# Edits to a minibinder against BB0238

One lysine of BB0238, a protein from Borreliella burgdorferi, engages the starting 63-residue minibinder through a salt bridge, hydrogen bonds to a loop backbone and packing against a tyrosine. The site around it mixes hydrophobic and charged side chains. All structures and binding effects described here are computed predictions, not experimental measurements.

Target sequence: GAMGAPKIEYIAQRERSKNQDKIIKFQFGKFARALISRNFDLFDSVIADKVNVMGQFESKNDFISTLSSASSKADADELEYLSVDDYYDLKSLKISKSNDTSFAVNVNAKKNDVTKNFPFWKERQTLIFTTEDDNNWFLSSIN

Starting binder sequence: SEELEEEILEHFKGEVKKHGYSPQFVYDLYRLDIIELSDEEYARRREAAKKAVVELKEWVKQQ

Computed backbone of the complex, before any changes:
Amino acid sequence: GAMGAPKIEYIAQRERSKNQDKIIKFQFGKFARALISRNFDLFDSVIADKVNVMGQFESKNDFISTLSSASSKADADELEYLSVDDYYDLKSLKISKSNDTSFAVNVNAKKNDVTKNFPFWKERQTLIFTTEDDNNWFLSSIN
Amino acid sequence: SEELEEEILEHFKGEVKKHGYSPQFVYDLYRLDIIELSDEEYARRREAAKKAVVELKEWVKQQ
Repeated sequence: GAMGAPKIEYIAQRERSKNQDKIIKFQFGKFARALISRNFDLFDSVIADKVNVMGQFESKNDFISTLSSASSKADADELEYLSVDDYYDLKSLKISKSNDTSFAVNVNAKKNDVTKNFPFWKERQTLIFTTEDDNNWFLSSIN
Repeated sequence: SEELEEEILEHFKGEVKKHGYSPQFVYDLYRLDIIELSDEEYARRREAAKKAVVELKEWVKQQ
């Protein structure tokens, strides 16, 4: 017969946990791709309205402006060949759940000519992703 | 191997058809999905995925 209500809820909870980890990896990937490609629309979909950058709160638009200015010129076709592993040591990536609405991504960054002028581009980075609706996760801190 | 490359390429095509992601984004997501593998398997899949994304870009142009 059909599974009982407690067993169905257990399965749903386990699938939600796996899904949350995938969502955070997806949002991190989106942020990384936005950095590589300088894609304003992609940034807008992953950055919170207000973000703590190196201990200072910035509006999303100010943060995006900083990122765009620091990346002033590369051929768009050349940027398309770069990948997330040119920017980050992916094997170092660790995701930690802080609470039901907050995850931390800890990752080691690589030195490269495109990102070295970003104020947050340090050897070790912590990115905090948060949600207000359990569905949409946004970068709210990078240090 | 060619078999792994083709398996990855078919997966990539599916992701493009389903979500409309760019080839490099599909590749980036795959790279993030495989970080938990052993160093040997990670390296093997990384190389196959690099070849698959080149073919994916050609396939997308033809769509």

Each step edits the parent, meaning the best binder so far.

## Step 1: Y21I, L37W and S38W

Binder Tyr21 rests on target Phe26, while the Leu37 backbone hydrogen-bonds to target Lys91, which Ser38 only grazes. Carrying Y21I, L37W and S38W, the binder forms a far weaker predicted interaction than the parent. None of the new residues makes steady contact, the pose shifts, and binder Ile35 leaves target Leu90, Lys91 and Leu93. Adjacent tryptophans may be too bulky for this loop, although no edit is isolated.

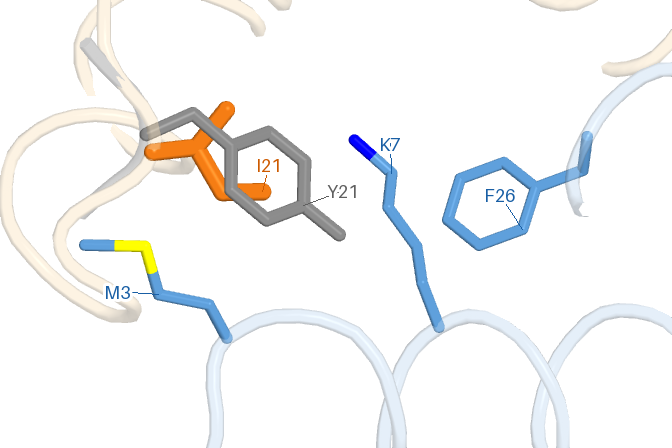
Y21I near target Phe26, with the old side chain gray, the new one orange and target residues blue. These views use one predicted model apiece and draw its polar contacts as dashes; the text goes by what most predictions agree on, which may be fewer bonds.

## Step 2: Q24R and E36S

Binder Gln24 touches target Arg33 and hydrogen-bonds to the target's Leu82 backbone, and Glu36 pairs with target Lys25. With Q24R and E36S, the binder is expected to bind far less tightly. Arg24 bonds to the target backbone from Glu80 to Leu82 but brings positive charge near target Arg33, and Ser36 loses the salt bridge. Binder Phe25, Tyr27 and Leu32 also lose contacts, suggesting that the combination unsettles their helix.

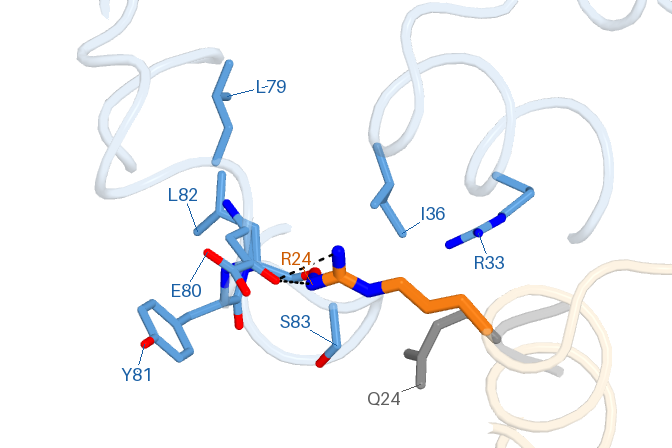
Q24R beside target Arg33, Glu80, Tyr81 and Leu82.

## Step 3: L32E and Y42Q

Binder Leu32 lies against target Phe28 and bonds through its backbone to target Lys25, while Tyr42 leans on target Lys91. Together, L32E and Y42Q amount to a large predicted loss for binding. No reliable pose emerges, but placing a carboxylate on a hydrophobic patch is a plausible cost.

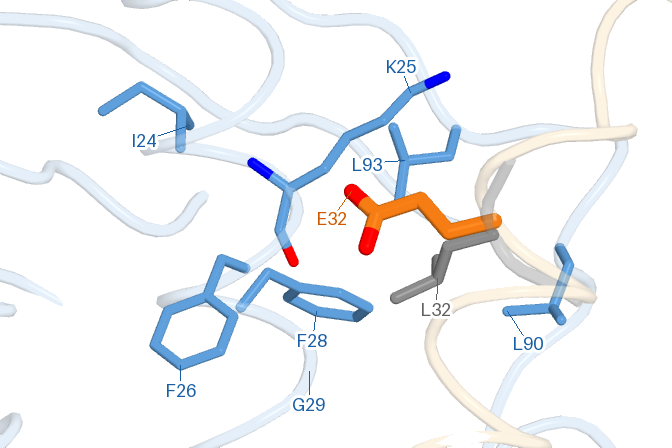
L32E laid onto the parent's pose, near target Phe28, Leu90 and Leu93.

## Step 4: D28N and L29W

Binder Asp28 forms a salt bridge with target Arg33 and a hydrogen bond to the target's Val84 backbone, and Leu29 contacts target Phe26. The variant carrying D28N and L29W falls far below the parent in modelled binding. Its placement is uncertain. Loss of the charge, the bulk of tryptophan or both could be responsible.

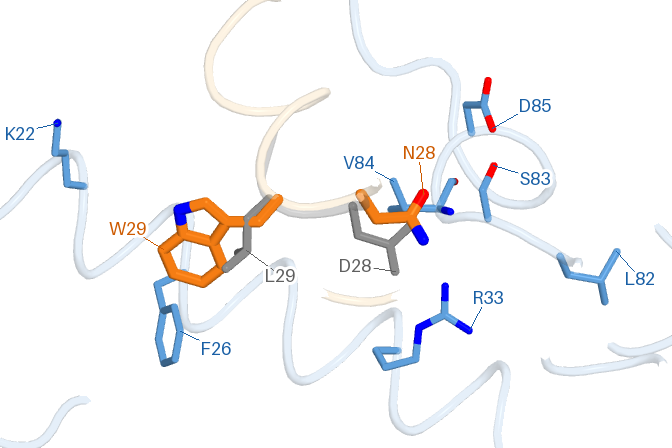
D28N and L29W laid onto the parent's pose, near target Phe26, Arg33 and Val84.

## Step 5: L37K

Binder Leu37 holds target Lys91 through a backbone hydrogen bond. Grafting L37K onto the parent leaves its predicted grip about the same. Lys37 keeps the bond, presumably because it needs no particular side chain. The starting design remains the parent.

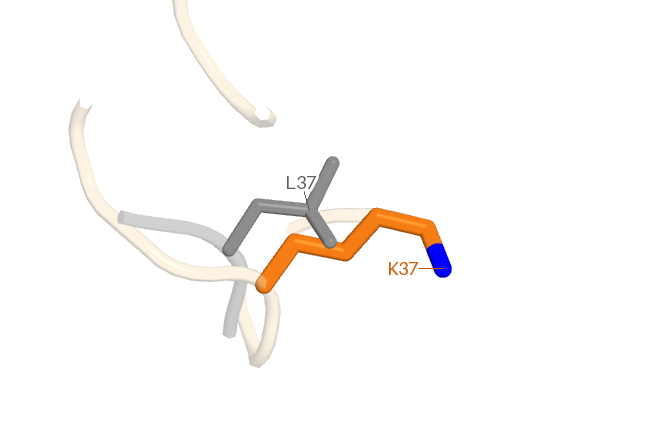
L37K, with no target residue close enough to be drawn.

## Step 6: Q24K and Y27H

Binder Gln24 contacts target Arg33 and Leu82, and Tyr27 rests on target Ser83. Carrying Q24K and Y27H, the binder has a far weaker computed interaction than the parent. No dependable pose is available to explain the result or apportion it between the edits.

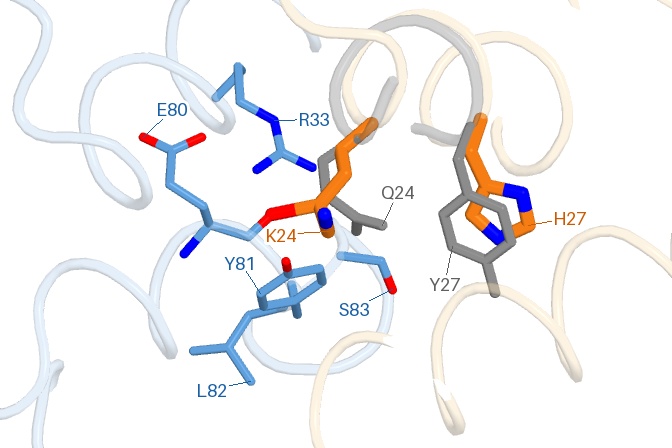
Q24K and Y27H near target Arg33, Leu82 and Ser83.

## Step 7: K18E, E36D and L37K

Binder Lys18 has no lasting target contact, Glu36 pairs with target Lys25, and Leu37 bonds to target Lys91. With K18E, E36D and L37K, the binder is expected to bind more tightly, and it becomes the parent. Asp36 and Lys37 preserve both interactions, and binder Ile35 gains contact with target Lys25. That contact also appears with L37K alone, so the benefit probably involves K18E or E36D, in a way the contacts do not explain.

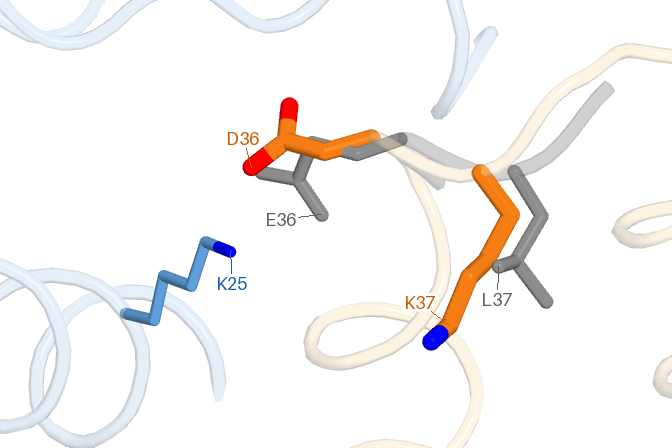
E36D and L37K near target Lys25.

## Step 8: R31M

Binder Arg31 lies against target Asp85 and Leu90, forming a salt bridge with the aspartate. R31M registers as a predicted gain for binding and is carried forward. Met31 only brushes those residues, but binder Tyr27 now hydrogen-bonds to target Asp85 and binder Leu32 reaches target Leu90. Removing the arginine may let its neighbours settle closer, outweighing the loss of its own salt bridge and that of binder Asp36.

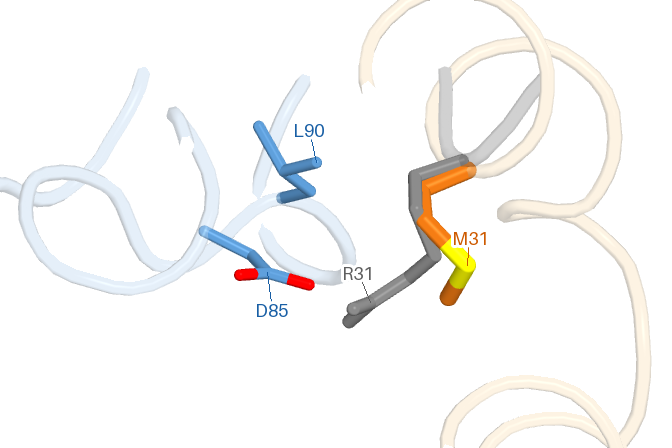
R31M beside target Asp85 and Leu90.

## Step 9: Y27M, L29A and R46E

Binder Tyr27 contacts target Ser83 and Asp85, Leu29 touches target Phe26, and Arg46 forms salt bridges with target Asp85 and Asp86. The variant carrying Y27M, L29A and R46E is predicted to underperform the parent by a wide margin. Ala29 still reaches target Phe26, but Met27 disengages and Glu46 sits near target Asp85. Turning attraction into repulsion likely contributes, though the effects cannot be separated.

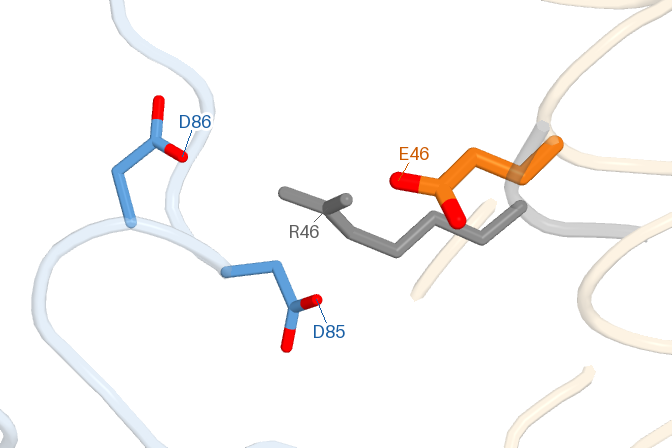
R46E beside target Asp85 and Asp86.

## Step 10: F25H

Binder Phe25 spans target Phe26, Gly29, Lys30 and Arg33. Grafting F25H onto the parent leaves its modelled grip essentially unchanged, and the edit is not kept. His25 touches only target Arg33, suggesting that the wider packing is dispensable.

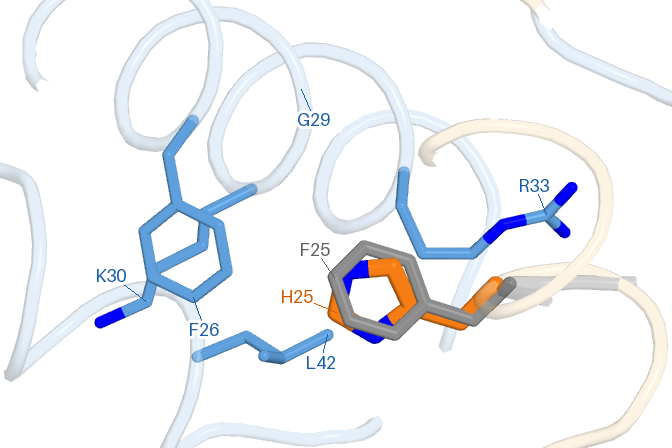
F25H near target Phe26, Gly29, Lys30 and Arg33.

## Step 11: Y27F and Y42K

Binder Tyr27 hydrogen-bonds to target Asp85, and Tyr42 lies along target Lys91. Carrying Y27F and Y42K, the binder forms a weaker predicted interaction than the parent. Phe27 retains only target Ser83, Lys42 hardly reaches target Lys91, and binder Ile35 and Lys37 lose their backbone bonds to that residue. A positive charge in place of the ring at 42 may dislodge the target lysine.

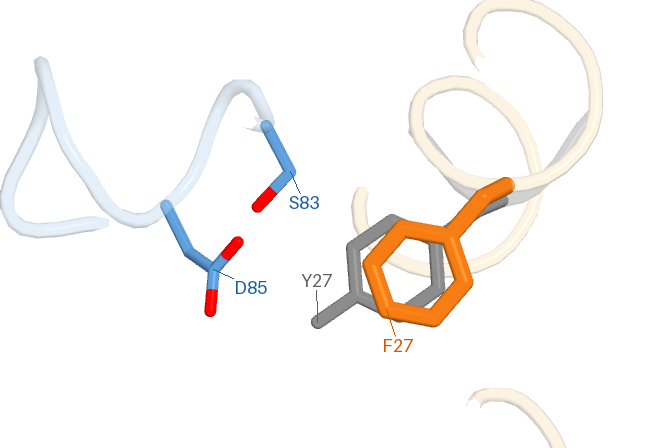
Y27F beside target Ser83 and Asp85.

## Step 12: Y27V and L32V

Binder Tyr27 covers target Ser83 and Asp85, while Leu32 contacts target Lys25, Phe28 and Leu90. With Y27V and L32V, the binder is expected to bind less tightly. Val27 makes no steady contact, and Val32 keeps its neighbours but loses the backbone bond to target Lys25. Short, β-branched valines may suit this helix poorly, despite new salt bridges elsewhere.

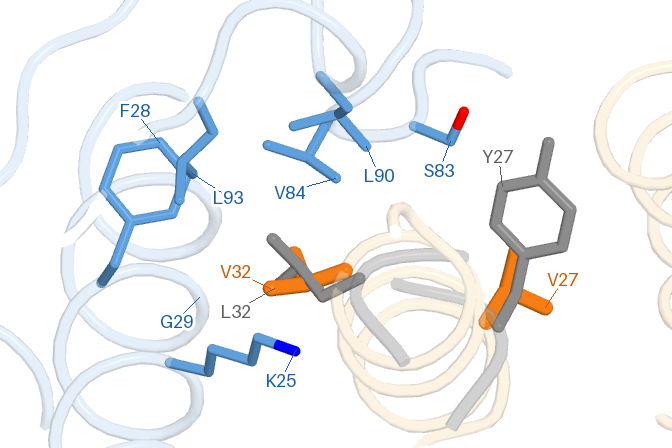
L32V and Y27V near target Lys25, Phe28, Ser83 and Leu90.

## Step 13: Y27Q

Binder Tyr27 rests on target Ser83 and bonds to target Asp85. Y27Q proves about neutral for predicted binding and is not kept. Gln27 retains only the serine contact, while binder Met31 closes on target Asp85. The tyrosine's hydrogen bond therefore appears optional.

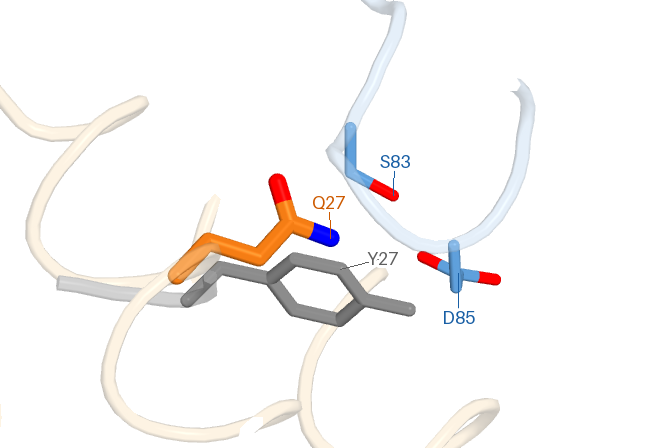
Y27Q beside target Ser83 and Asp85.

## Step 14: M31Y and I35D

Binder Met31 skims target Asp85 and Leu90, and Ile35 sits against target Lys25, Leu90 and Leu93 with its backbone bonded to target Lys91. The variant carrying M31Y and I35D trails far behind the parent in computed binding. Tyr31 packs more fully, but Asp35 has only a salt bridge to target Lys25, probably a poor exchange for the hydrophobic contacts and backbone bond.

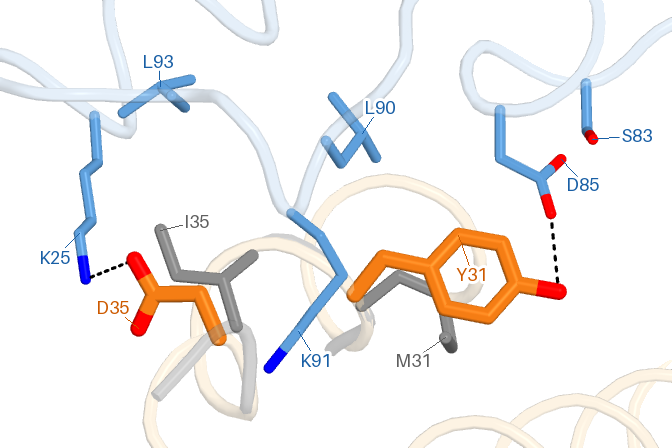
I35D and M31Y near target Lys25, Asp85, Leu90 and Leu93.

## Step 15: Y42E

The ring of binder Tyr42 leans on target Lys91. Grafting Y42E onto the parent loosens its predicted grip. Glu42 keeps the contact and adds a salt bridge, yet binder Tyr27 loses target Asp85 and binder Leu32 loses target Leu90. The ring may support the surrounding interface in a way that a charge pair cannot.

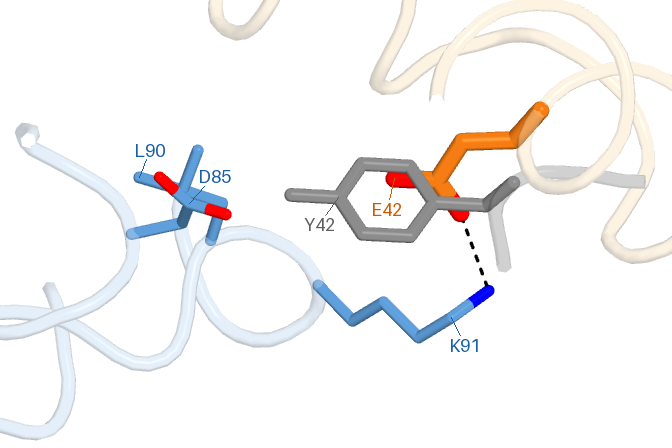
Y42E near target Asp85, Leu90 and Lys91.

## Step 16: Q24R and Y27H

Binder Gln24 touches target Arg33 and bonds to target Leu82 and Ser83, while Tyr27 contacts target Ser83 and Asp85. Carrying Q24R and Y27H, the binder roughly matches the parent in predicted affinity, and the parent stays. His27 scarcely meets the target, and Arg24 bonds to the backbone of target Glu80 and Tyr81, perhaps offsetting repulsion from target Arg33. The losses in steps 2 and 6 thus seem to depend on the accompanying edits or the earlier parent.

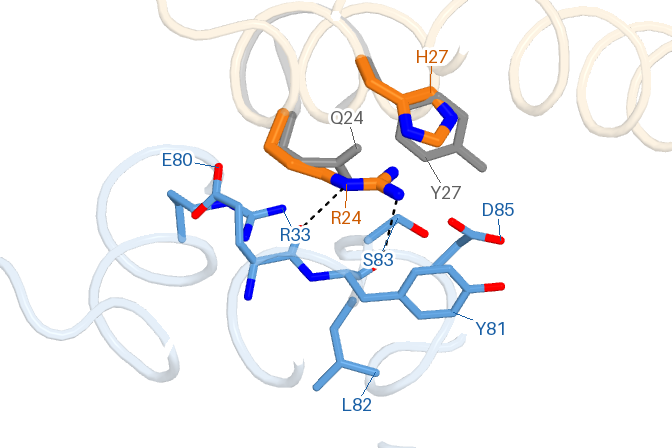
Q24R and Y27H near target Arg33, Glu80, Tyr81 and Ser83.

## Step 17: Q24M and I35L

Binder Gln24 hydrogen-bonds to target Leu82 and Ser83, and Ile35 lies against target Lys25, Leu90 and Leu93. With Q24M and I35L, the binder is expected to bind more tightly, and it becomes the parent. Met24 gives up the hydrogen bonds and rests on target Ser83. Leu35 fits against target Leu90, Lys91 and Leu93 and keeps the backbone bond to that lysine. Better nonpolar fit at either position could explain the gain.

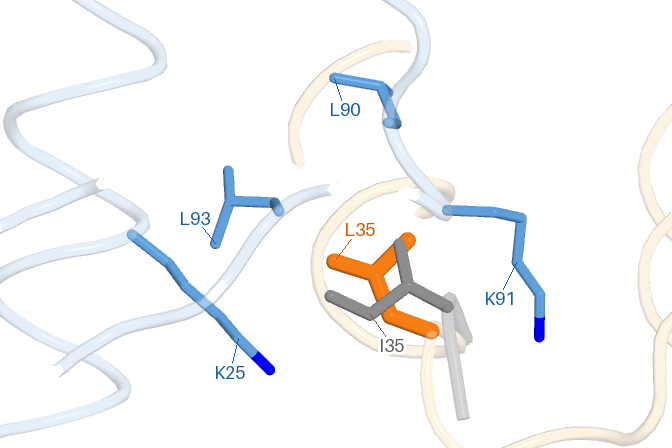
I35L among target Lys25, Leu90, Lys91 and Leu93.

## Step 18: D33P

Binder Asp33, in the second helix, makes only glancing contact with target Lys22. D33P amounts to a large predicted loss for binding. Pro33 has no steady contact, a change too small to explain the result. Proline lacks an amide hydrogen and may distort the helix next to binder Leu32.

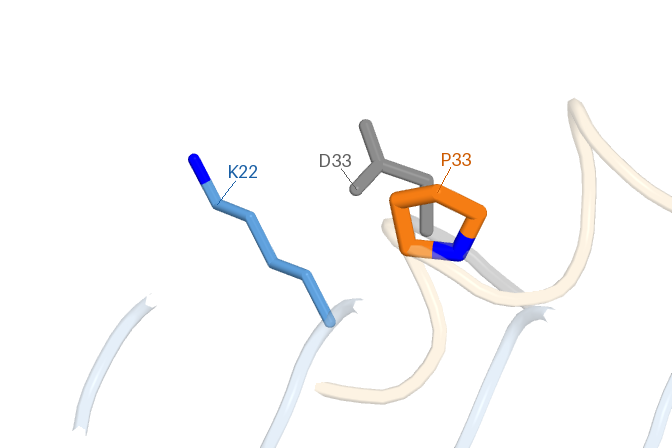
D33P near target Lys22.

## The resulting design

The best design comes from step 17 and carries K18E, Q24M, R31M, I35L, E36D and L37K. It is predicted to bind far better than the starting binder, and its interface is modelled with confidence.

Final binder sequence: SEELEEEILEHFKGEVKEHGYSPMFVYDLYMLDILDKSDEEYARRREAAKKAVVELKEWVKQQ

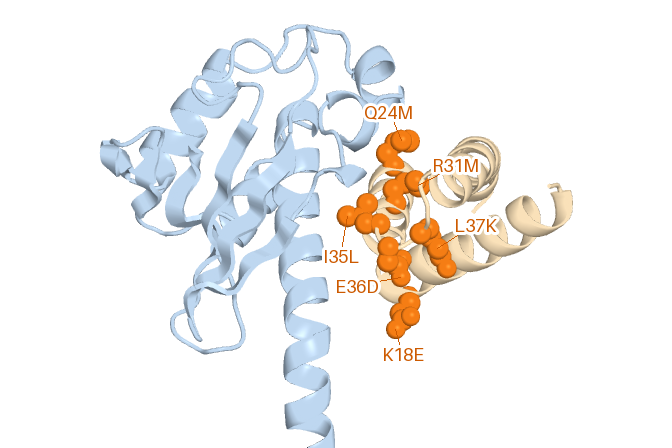
The final complex, with the target pale blue, the binder pale orange and side chains that differ from the start as orange spheres.

## What the predictions favor

The predictions favor hydrophobic side chains at binder positions 32 and 35, both leucine in the best design, against target Phe28, Leu90 and Leu93. Target Lys91 is held by the backbone of binder residues 35 and 37, by binder Asp39 and by binder Tyr42, whose ring fares better than glutamate. Complementary charges appear preferred at binder Asp28, facing target Arg33, and binder Arg46, facing target Asp85 and Asp86. The evidence for positions 28, 32, 35 and 46 comes from combined edits.

Methionine is favored over arginine at binder position 31 and is accommodated at 24, while His25, Gln27 and Lys37 are each tolerated. The predictions argue against proline at 33 and, less directly, against acids at 32, 35 or 46, lysine at 42, paired valines at 27 and 32, and paired tryptophans at 37 and 38. They favor preserving the packing around target Leu90 and Lys91 over adding a salt bridge at its expense.